Client: How does a binder grip a site where greasy helical side chains sit beside loops full of acidic residues? My target is an ArsR family transcriptional regulator from Halobacteria.

Target sequence: MAQHQRDDLESDAEDTPLTVLFGSGARVRIVAALLGEDEHDVNVSDLARLAGVARSTVYEHIDELVALGVVERTRTVGGSPMYRLNRDSDVGQQLAKLEGVTLRRLLEPDGQLESE

Starting minibinder: SLLRREVEEAVKRGKRSSKFIERLAEKYEDVPPRELFSLYDEATAAKNSDAKNIVRRIIMFIYRRRR

Backbone model:
């Protein structure tokens, strides 16, 4: 089945600003994937696909991310918990800001950033 | 700008395949980086995650090509 081509927008090896900064560890990939989904929650299977990791790997990390307030568990759909980045938390807000700042550094390491 | 219009149209049509992003990034590889950052910030402020992700992926593609 070729249906995965439309859903392979992030390719599992694709760099993101956070993985460039910190390496491509599973937890970083999970956080980066949730940053990309903004306010949308996703189930574990979709999160694993977006992050390029196994579902078991998501389970290994997700509860601690929820306990830290970085990720929130929102609802249950068909017995599956849904997750999204907690953008109301200080950590979530700083992660989103870091992603944006890092994007600028990747193309303009000098000169184009406004310091005001 | 032409890039802004193409990003908006891509969101409307649901175009986000890797081939599509690669084509946009190649077409606009010489656009001033400030334009890319402006579109990213605008999409972020509008909570337009599809537009934000398209622009981010364009930036990441350009970054990879320059390394």
């Amino acid at each position: 089945m070729a249906q995965h081509q439309r859903d392979d927008l992030e390719s599992d090896a694709e760099d993101t600003p956070l993985t460039v900064l910190f390496g491509s560890g599973a937890r970083v990939r999970i956080v980066a994937a949730l940053l990309g989904e903004d306010e949308h929650d996703v189930n574990v299977s979709d999160l694993a696909r977006l992050a390029g990791v196994a579902r078991s790997t998501v389970y290994e990390h997700i509860d601690e991310l929820v306990a830290l307030g970085v990720v929130e568990r929102t609802r249950t759909v068909g017995g599956s918990p849904m997750y999204r980045l907690n953008r109301d938390s200080d950590v979530g807000q700083q992660l989103a800001k870091l992603e944006g700042v890092t994007l600028r550094r990747l193309l303009e390491p000098d000169g184009q950033l406004e310091s005001e | 700008s032409l890039l802004r219009r193409e990003v908006e149209e891509a969101v409307k049509r649901g175009k986000r395949s890797s081939k599509f992003i690669e084509r946009l990034a190649e077409k606009y590889e010489d656009v001033p980086p400030r334009e890319l950052f402006s579109l990213y910030d605008e999409a972020t402020a509008a909570k337009n995650s599809d537009a934000k992700n398209i622009v981010r992926r364009i930036i990441m593609f350009i970054y990879r090509r320059r390394r």

Consultant: It has to cover nonpolar surface while leaving nearby charges with water or a partner. All structures and outcomes here are computed, with no experiment behind them.

Client: The first trial makes R56Y and R57N in binder helix 4, where Arg56 touches target Leu103 and Arg57 touches target Leu9. What happens?

Consultant: Predicted binding is reduced, so both mutations are dropped. Tyr56 reaches target Pro17, Glu99 and Leu103, but Asn57 has no steady partner, and binder Asn53 loses its hydrogen bond to the target's Gly36 backbone. Those losses may outweigh the added packing.

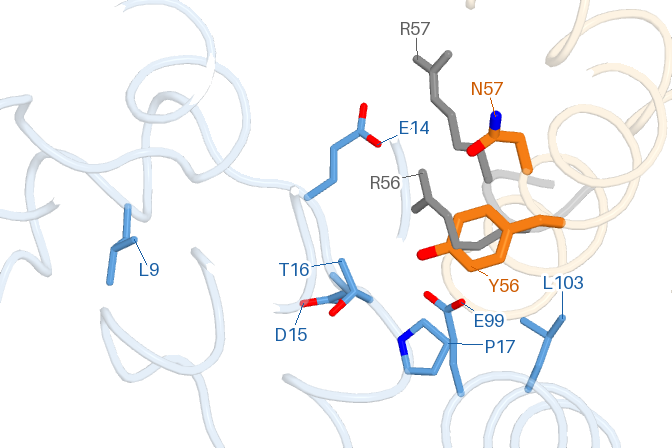
R56Y and R57N near target Leu9, Pro17 and Leu103, with old side chains gray, new ones orange and target residues blue. Here and below, any dashes link polar atoms that lie close in one sampled model; only those that persist from model to model count as bonds in the text.

Client: And F37Y? In helix 3, Phe37 lies against target Arg104, Leu107 and Glu108.

Consultant: It underperforms the start in silico. Tyr37 hydrogen-bonds to the target's Arg104 backbone but leaves Leu107, suggesting that the nonpolar contact is worth more.

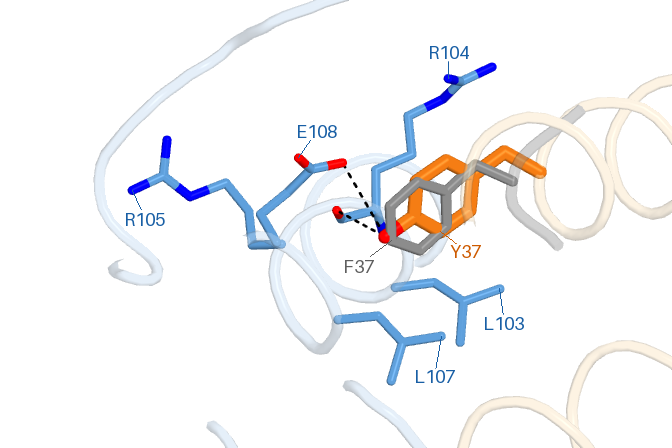
F37Y beside target Arg104, Leu107 and Glu108.

Client: Y63V removes a helix 4 ring that meets target Val20 and Leu106. Does that matter?

Consultant: Predicted binding is essentially unchanged, and Tyr63 stays. The binder shifts, with Val63 touching target Leu106 and Leu107. Binder Leu36 and Arg66 engage that same Leu107 as Ile62 lets go, which may compensate.

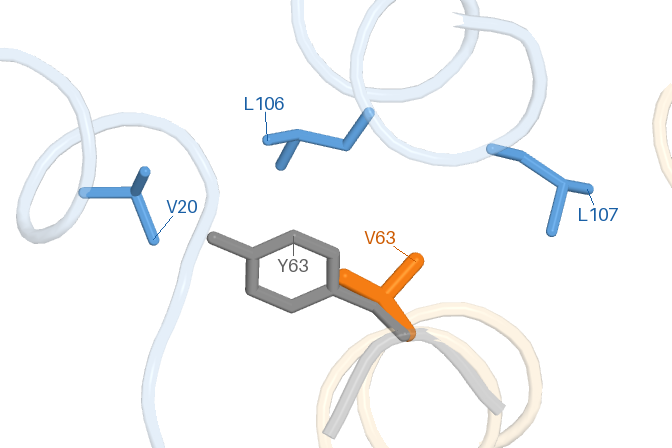
Y63V with target Val20, Leu106 and Leu107.

Client: What about R56M with R57G, replacing the arginines on target Leu103 and Leu9?

Consultant: The predicted effect is about neutral, and neither is kept. In a shifted pose, Met56 spans target Pro17, Glu99 and Leu103, while Gly57 makes no lasting contact. A gain and a loss may cancel.

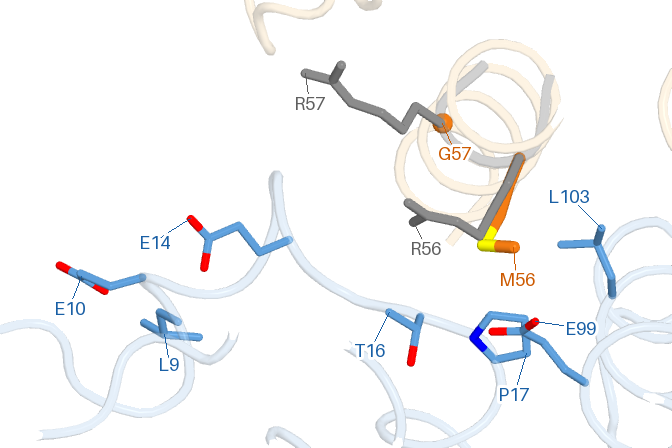
R56M and R57G near target Leu9, Pro17 and Leu103.

Client: Next come N48R and Y63R. The binder's loop residue Asn48 has no steady partner, while Tyr63 covers target Val20 and Leu106.

Consultant: Predicted affinity decreases sharply from the start. No reliable pose emerges, so contacts cannot explain it. A charge on that nonpolar patch is a plausible cause, though neither mutation is tested alone.

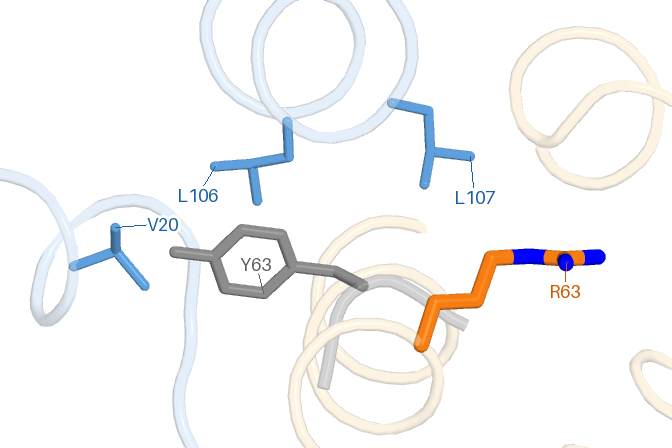
Y63R laid onto the earlier design's pose, near target Val20 and Leu106.

Client: And I59R with R64P, in helix 4? Ile59 rests on target Leu103 and Leu107, and Arg64 grazes target Asp15.

Consultant: The predicted effect is strongly negative, again without a trustworthy pose, so the start stands. Arginine between leucines would be costly to bury, and proline may disrupt the helix.

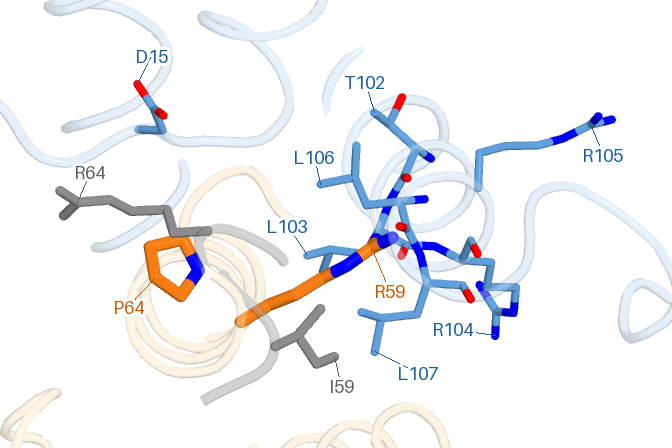
I59R and R64P laid onto the earlier design's pose, near target Asp15, Leu103 and Leu107.

Client: F37V and R66A shrink the ring on target Arg104, Leu107 and Glu108, and a helix 4 arginine that brushes Leu107. What follows?

Consultant: Predicted affinity decreases, and both are discarded. The pose moves, and Val37 retains only target Arg104. Valine is probably too short to replace the ring, although R66A may contribute.

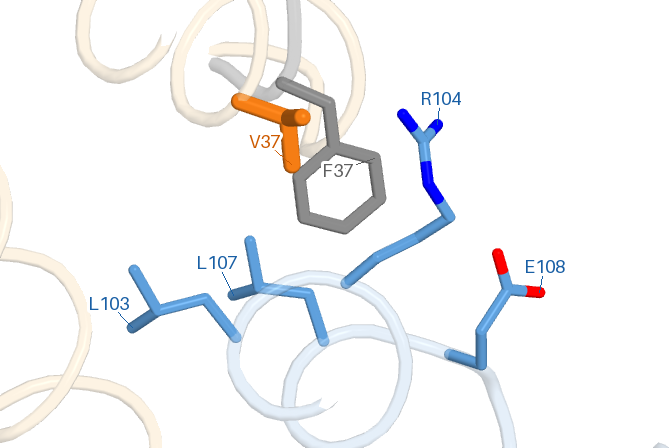
F37V near target Arg104, Leu107 and Glu108.

Client: How about R56L with Y63W? Arg56 contacts target Leu103, and Tyr63 contacts target Val20 and Leu106.

Consultant: This pair outperforms the start in silico and becomes the best design so far. Leu56 adds target Pro17 and Glu99, and Trp63 adds target Asp15. Binder Ser18 and Phe61 now engage target Glu14, and binder Phe37 reaches target Leu103. Broader packing probably helps, but the credit cannot be divided.

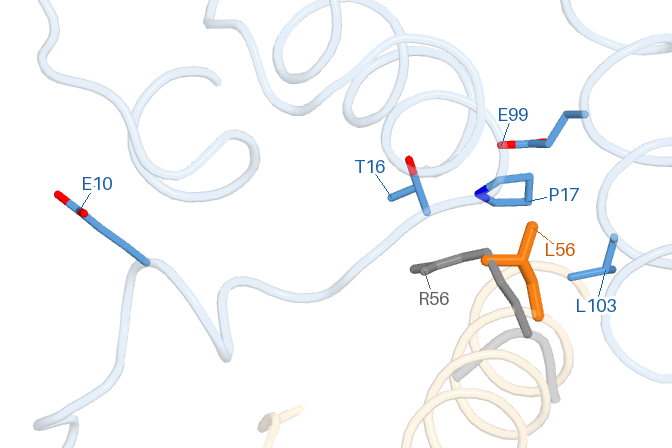
R56L among target Pro17, Glu99 and Leu103.

Client: On that new background, N53Q lengthens a helix 4 side chain lying against target Gly36.

Consultant: The predicted effect is negative, so Asn53 stays. Gln53 still touches target Gly36, while binder Phe61 loses target Glu14. The local contacts offer no clear explanation.

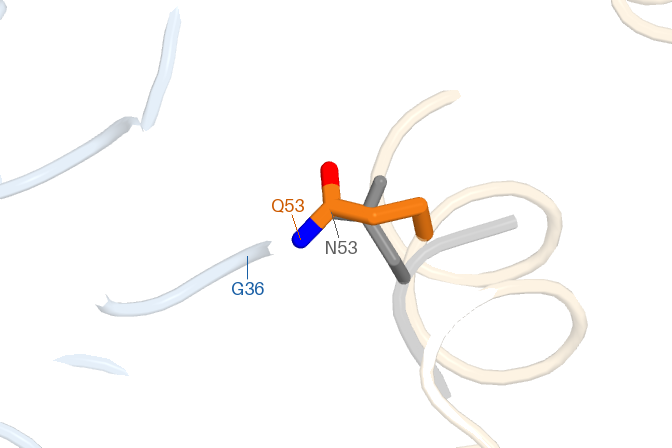
N53Q beside target Gly36.

Client: What of R57L with I59T? Arg57 now forms a salt bridge with target Glu14, and Ile59 sits on target Leu103 and Leu107.

Consultant: Predicted binding is greatly reduced, and neither is kept. Leu57 trades the bridge for contact with target Ala13. Thr59 still meets both leucines, but binder Phe37, Leu56 and Met60 all lose target Leu103. Lost charge pairing and a more polar core could both contribute.

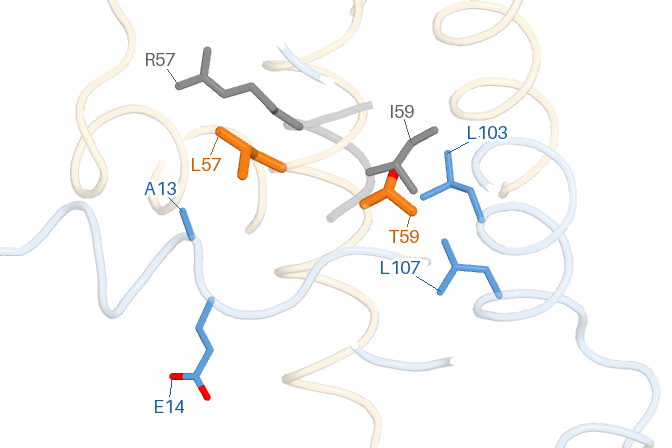
R57L and I59T with target Ala13, Glu14, Leu103 and Leu107.

Client: And P33L, where the helix 3 proline touches target Leu107?

Consultant: Predicted affinity hardly moves, and proline stays. Leu33 meets the same leucine, so the extra bulk seems to add little.

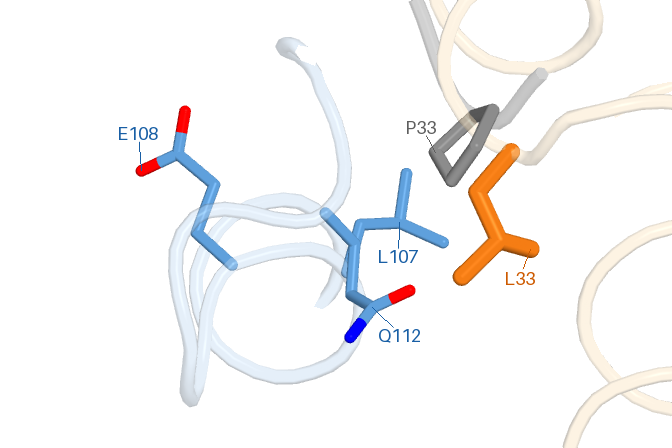
P33L near target Leu107 and Glu108.

Client: R67Q changes the binder's terminal residue, which has no stable contact with the target.

Consultant: Predicted binding is improved, and R67Q joins R56L and Y63W in the best design so far. Gln67 has no steady partner either, so the contacts leave this gain unexplained.

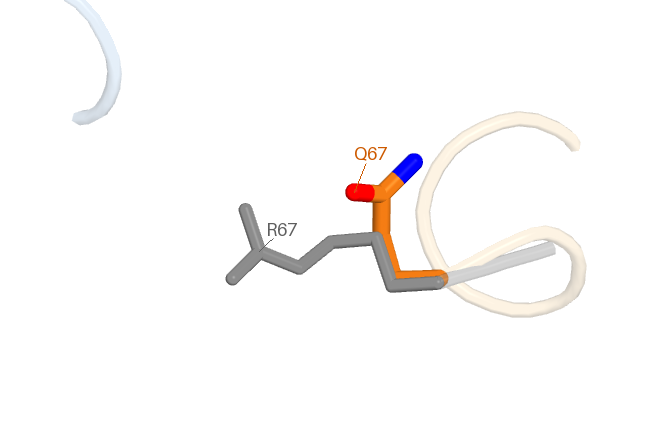
R67Q, with no target residue close enough to draw.

Client: In helix 2, Ser18 hydrogen-bonds to target Glu14. What does S18E do?

Consultant: It underperforms in silico by a wide margin and is dropped. Glu18 loses that bond and sits near target Asp12, suggesting repulsion. Polar contacts appear elsewhere, but binder Phe37 and Leu56 come away from target Leu103.

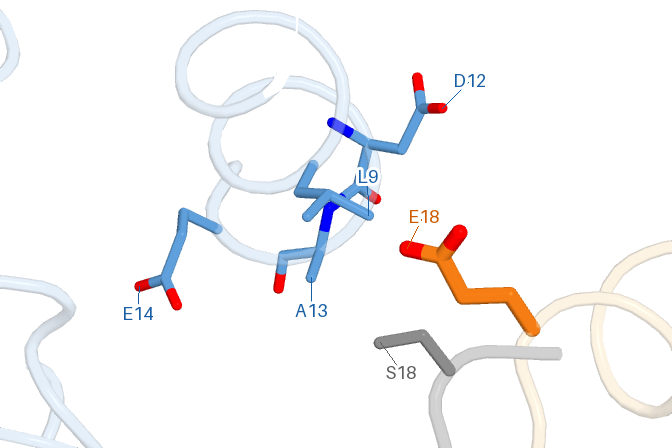
S18E near target Asp12 and Glu14.

Client: And S18R with W63I, replacing that serine and the ring on target Asp15, Val20 and Leu106?

Consultant: Predicted affinity decreases, so neither carries forward. The binder shifts: Arg18 touches target Glu10, Ile63 meets target Leu106 and Leu107, and binder Asp41 loses its salt bridge to target Arg104. Either mutation could cause the rearrangement.

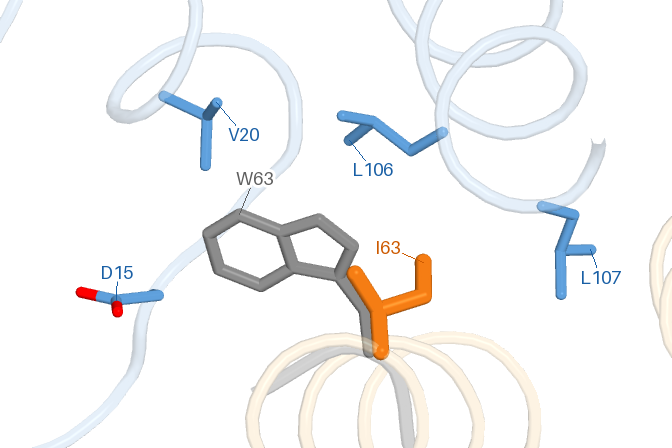
W63I with target Asp15, Val20, Leu106 and Leu107.

Client: R57K and I62A alter the arginine paired with target Glu14 and a helix 4 residue that skims target Leu107. How do they fare?

Consultant: The predicted effect is strongly negative, and both are rejected. Ala62 contacts target Leu107, but Lys57 finds no steady partner, and binder Phe61 loses target Glu14. Lysine may lack arginine's reach and hydrogen-bonding geometry, though I62A could share the blame.

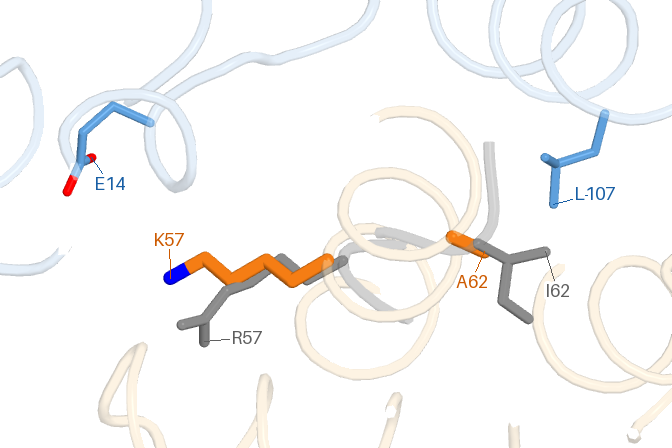
R57K and I62A with target Glu14 and Leu107.

Client: What about S18K with D50R? Ser18 bonds to target Glu14, while Asp50, in helix 4, only just reaches target His40.

Consultant: Predicted affinity increases, making this the best design so far. Lys18 hydrogen-bonds to the target's Asp12 backbone and lies along its Glu14. Arg50 forms a salt bridge with target Glu37 and rests on His40, while binder Ser49 gains a hydrogen bond to target Glu39. Positive charge probably suits these acidic loops, but neither mutation is isolated.

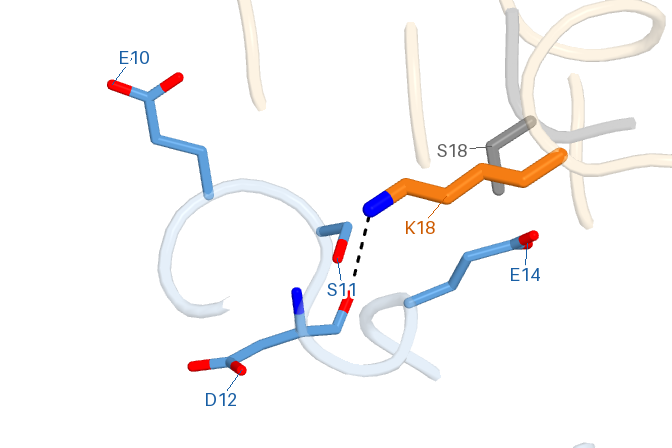
S18K near target Asp12 and Glu14.

Client: And R57Q with M60L? Arg57 pairs with target Glu14, and Met60, in helix 4, spans target Asp15, Thr16, Pro17, Leu103 and Leu106.

Consultant: Predicted binding is sharply reduced, so both are dropped. Gln57 merely grazes target Asp15, Leu60 misses both target leucines, and binder Lys18 loses its loop contacts. The missing salt bridge and leucine's shorter reach are both plausible causes.

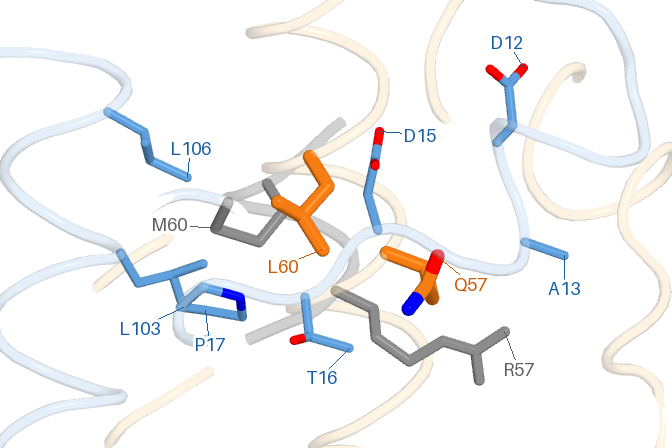
R57Q and M60L near target Asp15, Pro17, Leu103 and Leu106.

Client: Which design comes out best overall?

Consultant: The one carrying S18K, D50R, R56L, Y63W and R67Q. It far outperforms the start in silico, with a confidently predicted interface.

Final sequence: SLLRREVEEAVKRGKRSKKFIERLAEKYEDVPPRELFSLYDEATAAKNSRAKNIVLRIIMFIWRRRQ

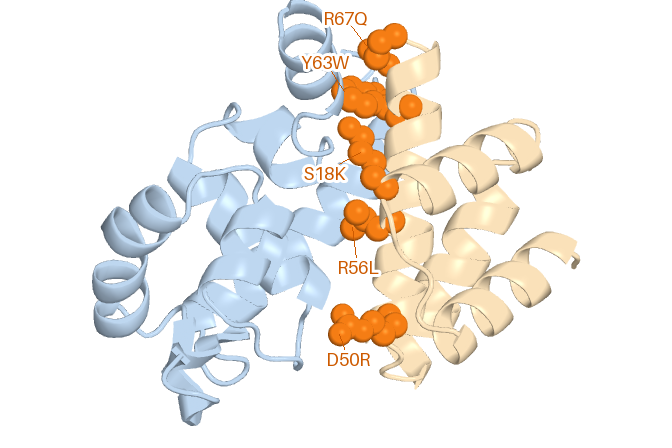
The final complex, with the target pale blue, the binder pale orange and side chains that differ from the start as orange spheres.

Client: So what does this target want from a binder?

Consultant: The predictions favor a nonpolar face on helices 3 and 4, covering target Pro17, Val20, Leu103, Leu106 and Leu107. On the binder, that means phenylalanine at 37, aliphatic side chains at 56 and 59, and a long, flexible methionine at 60. Tryptophan at 63 is favored alongside Leu56, although valine roughly matches the original tyrosine.

Around that core, they favor well-placed polar partners: binder Lys18 by target Asp12, Arg50 with target Glu37, and Arg57 with target Glu14. Further modelled salt bridges join binder Lys52, Arg64 and Asp41 to target Asp38, Asp15 and Arg104, respectively.

Single mutations argue against glutamate at binder position 18, tyrosine at 37 and glutamine at 53. Paired mutations argue, less specifically, against polar residues at 59, arginine at 63, proline at 64, shorter side chains at 37 or 60, and replacing Arg57 once its salt bridge has formed, even with lysine.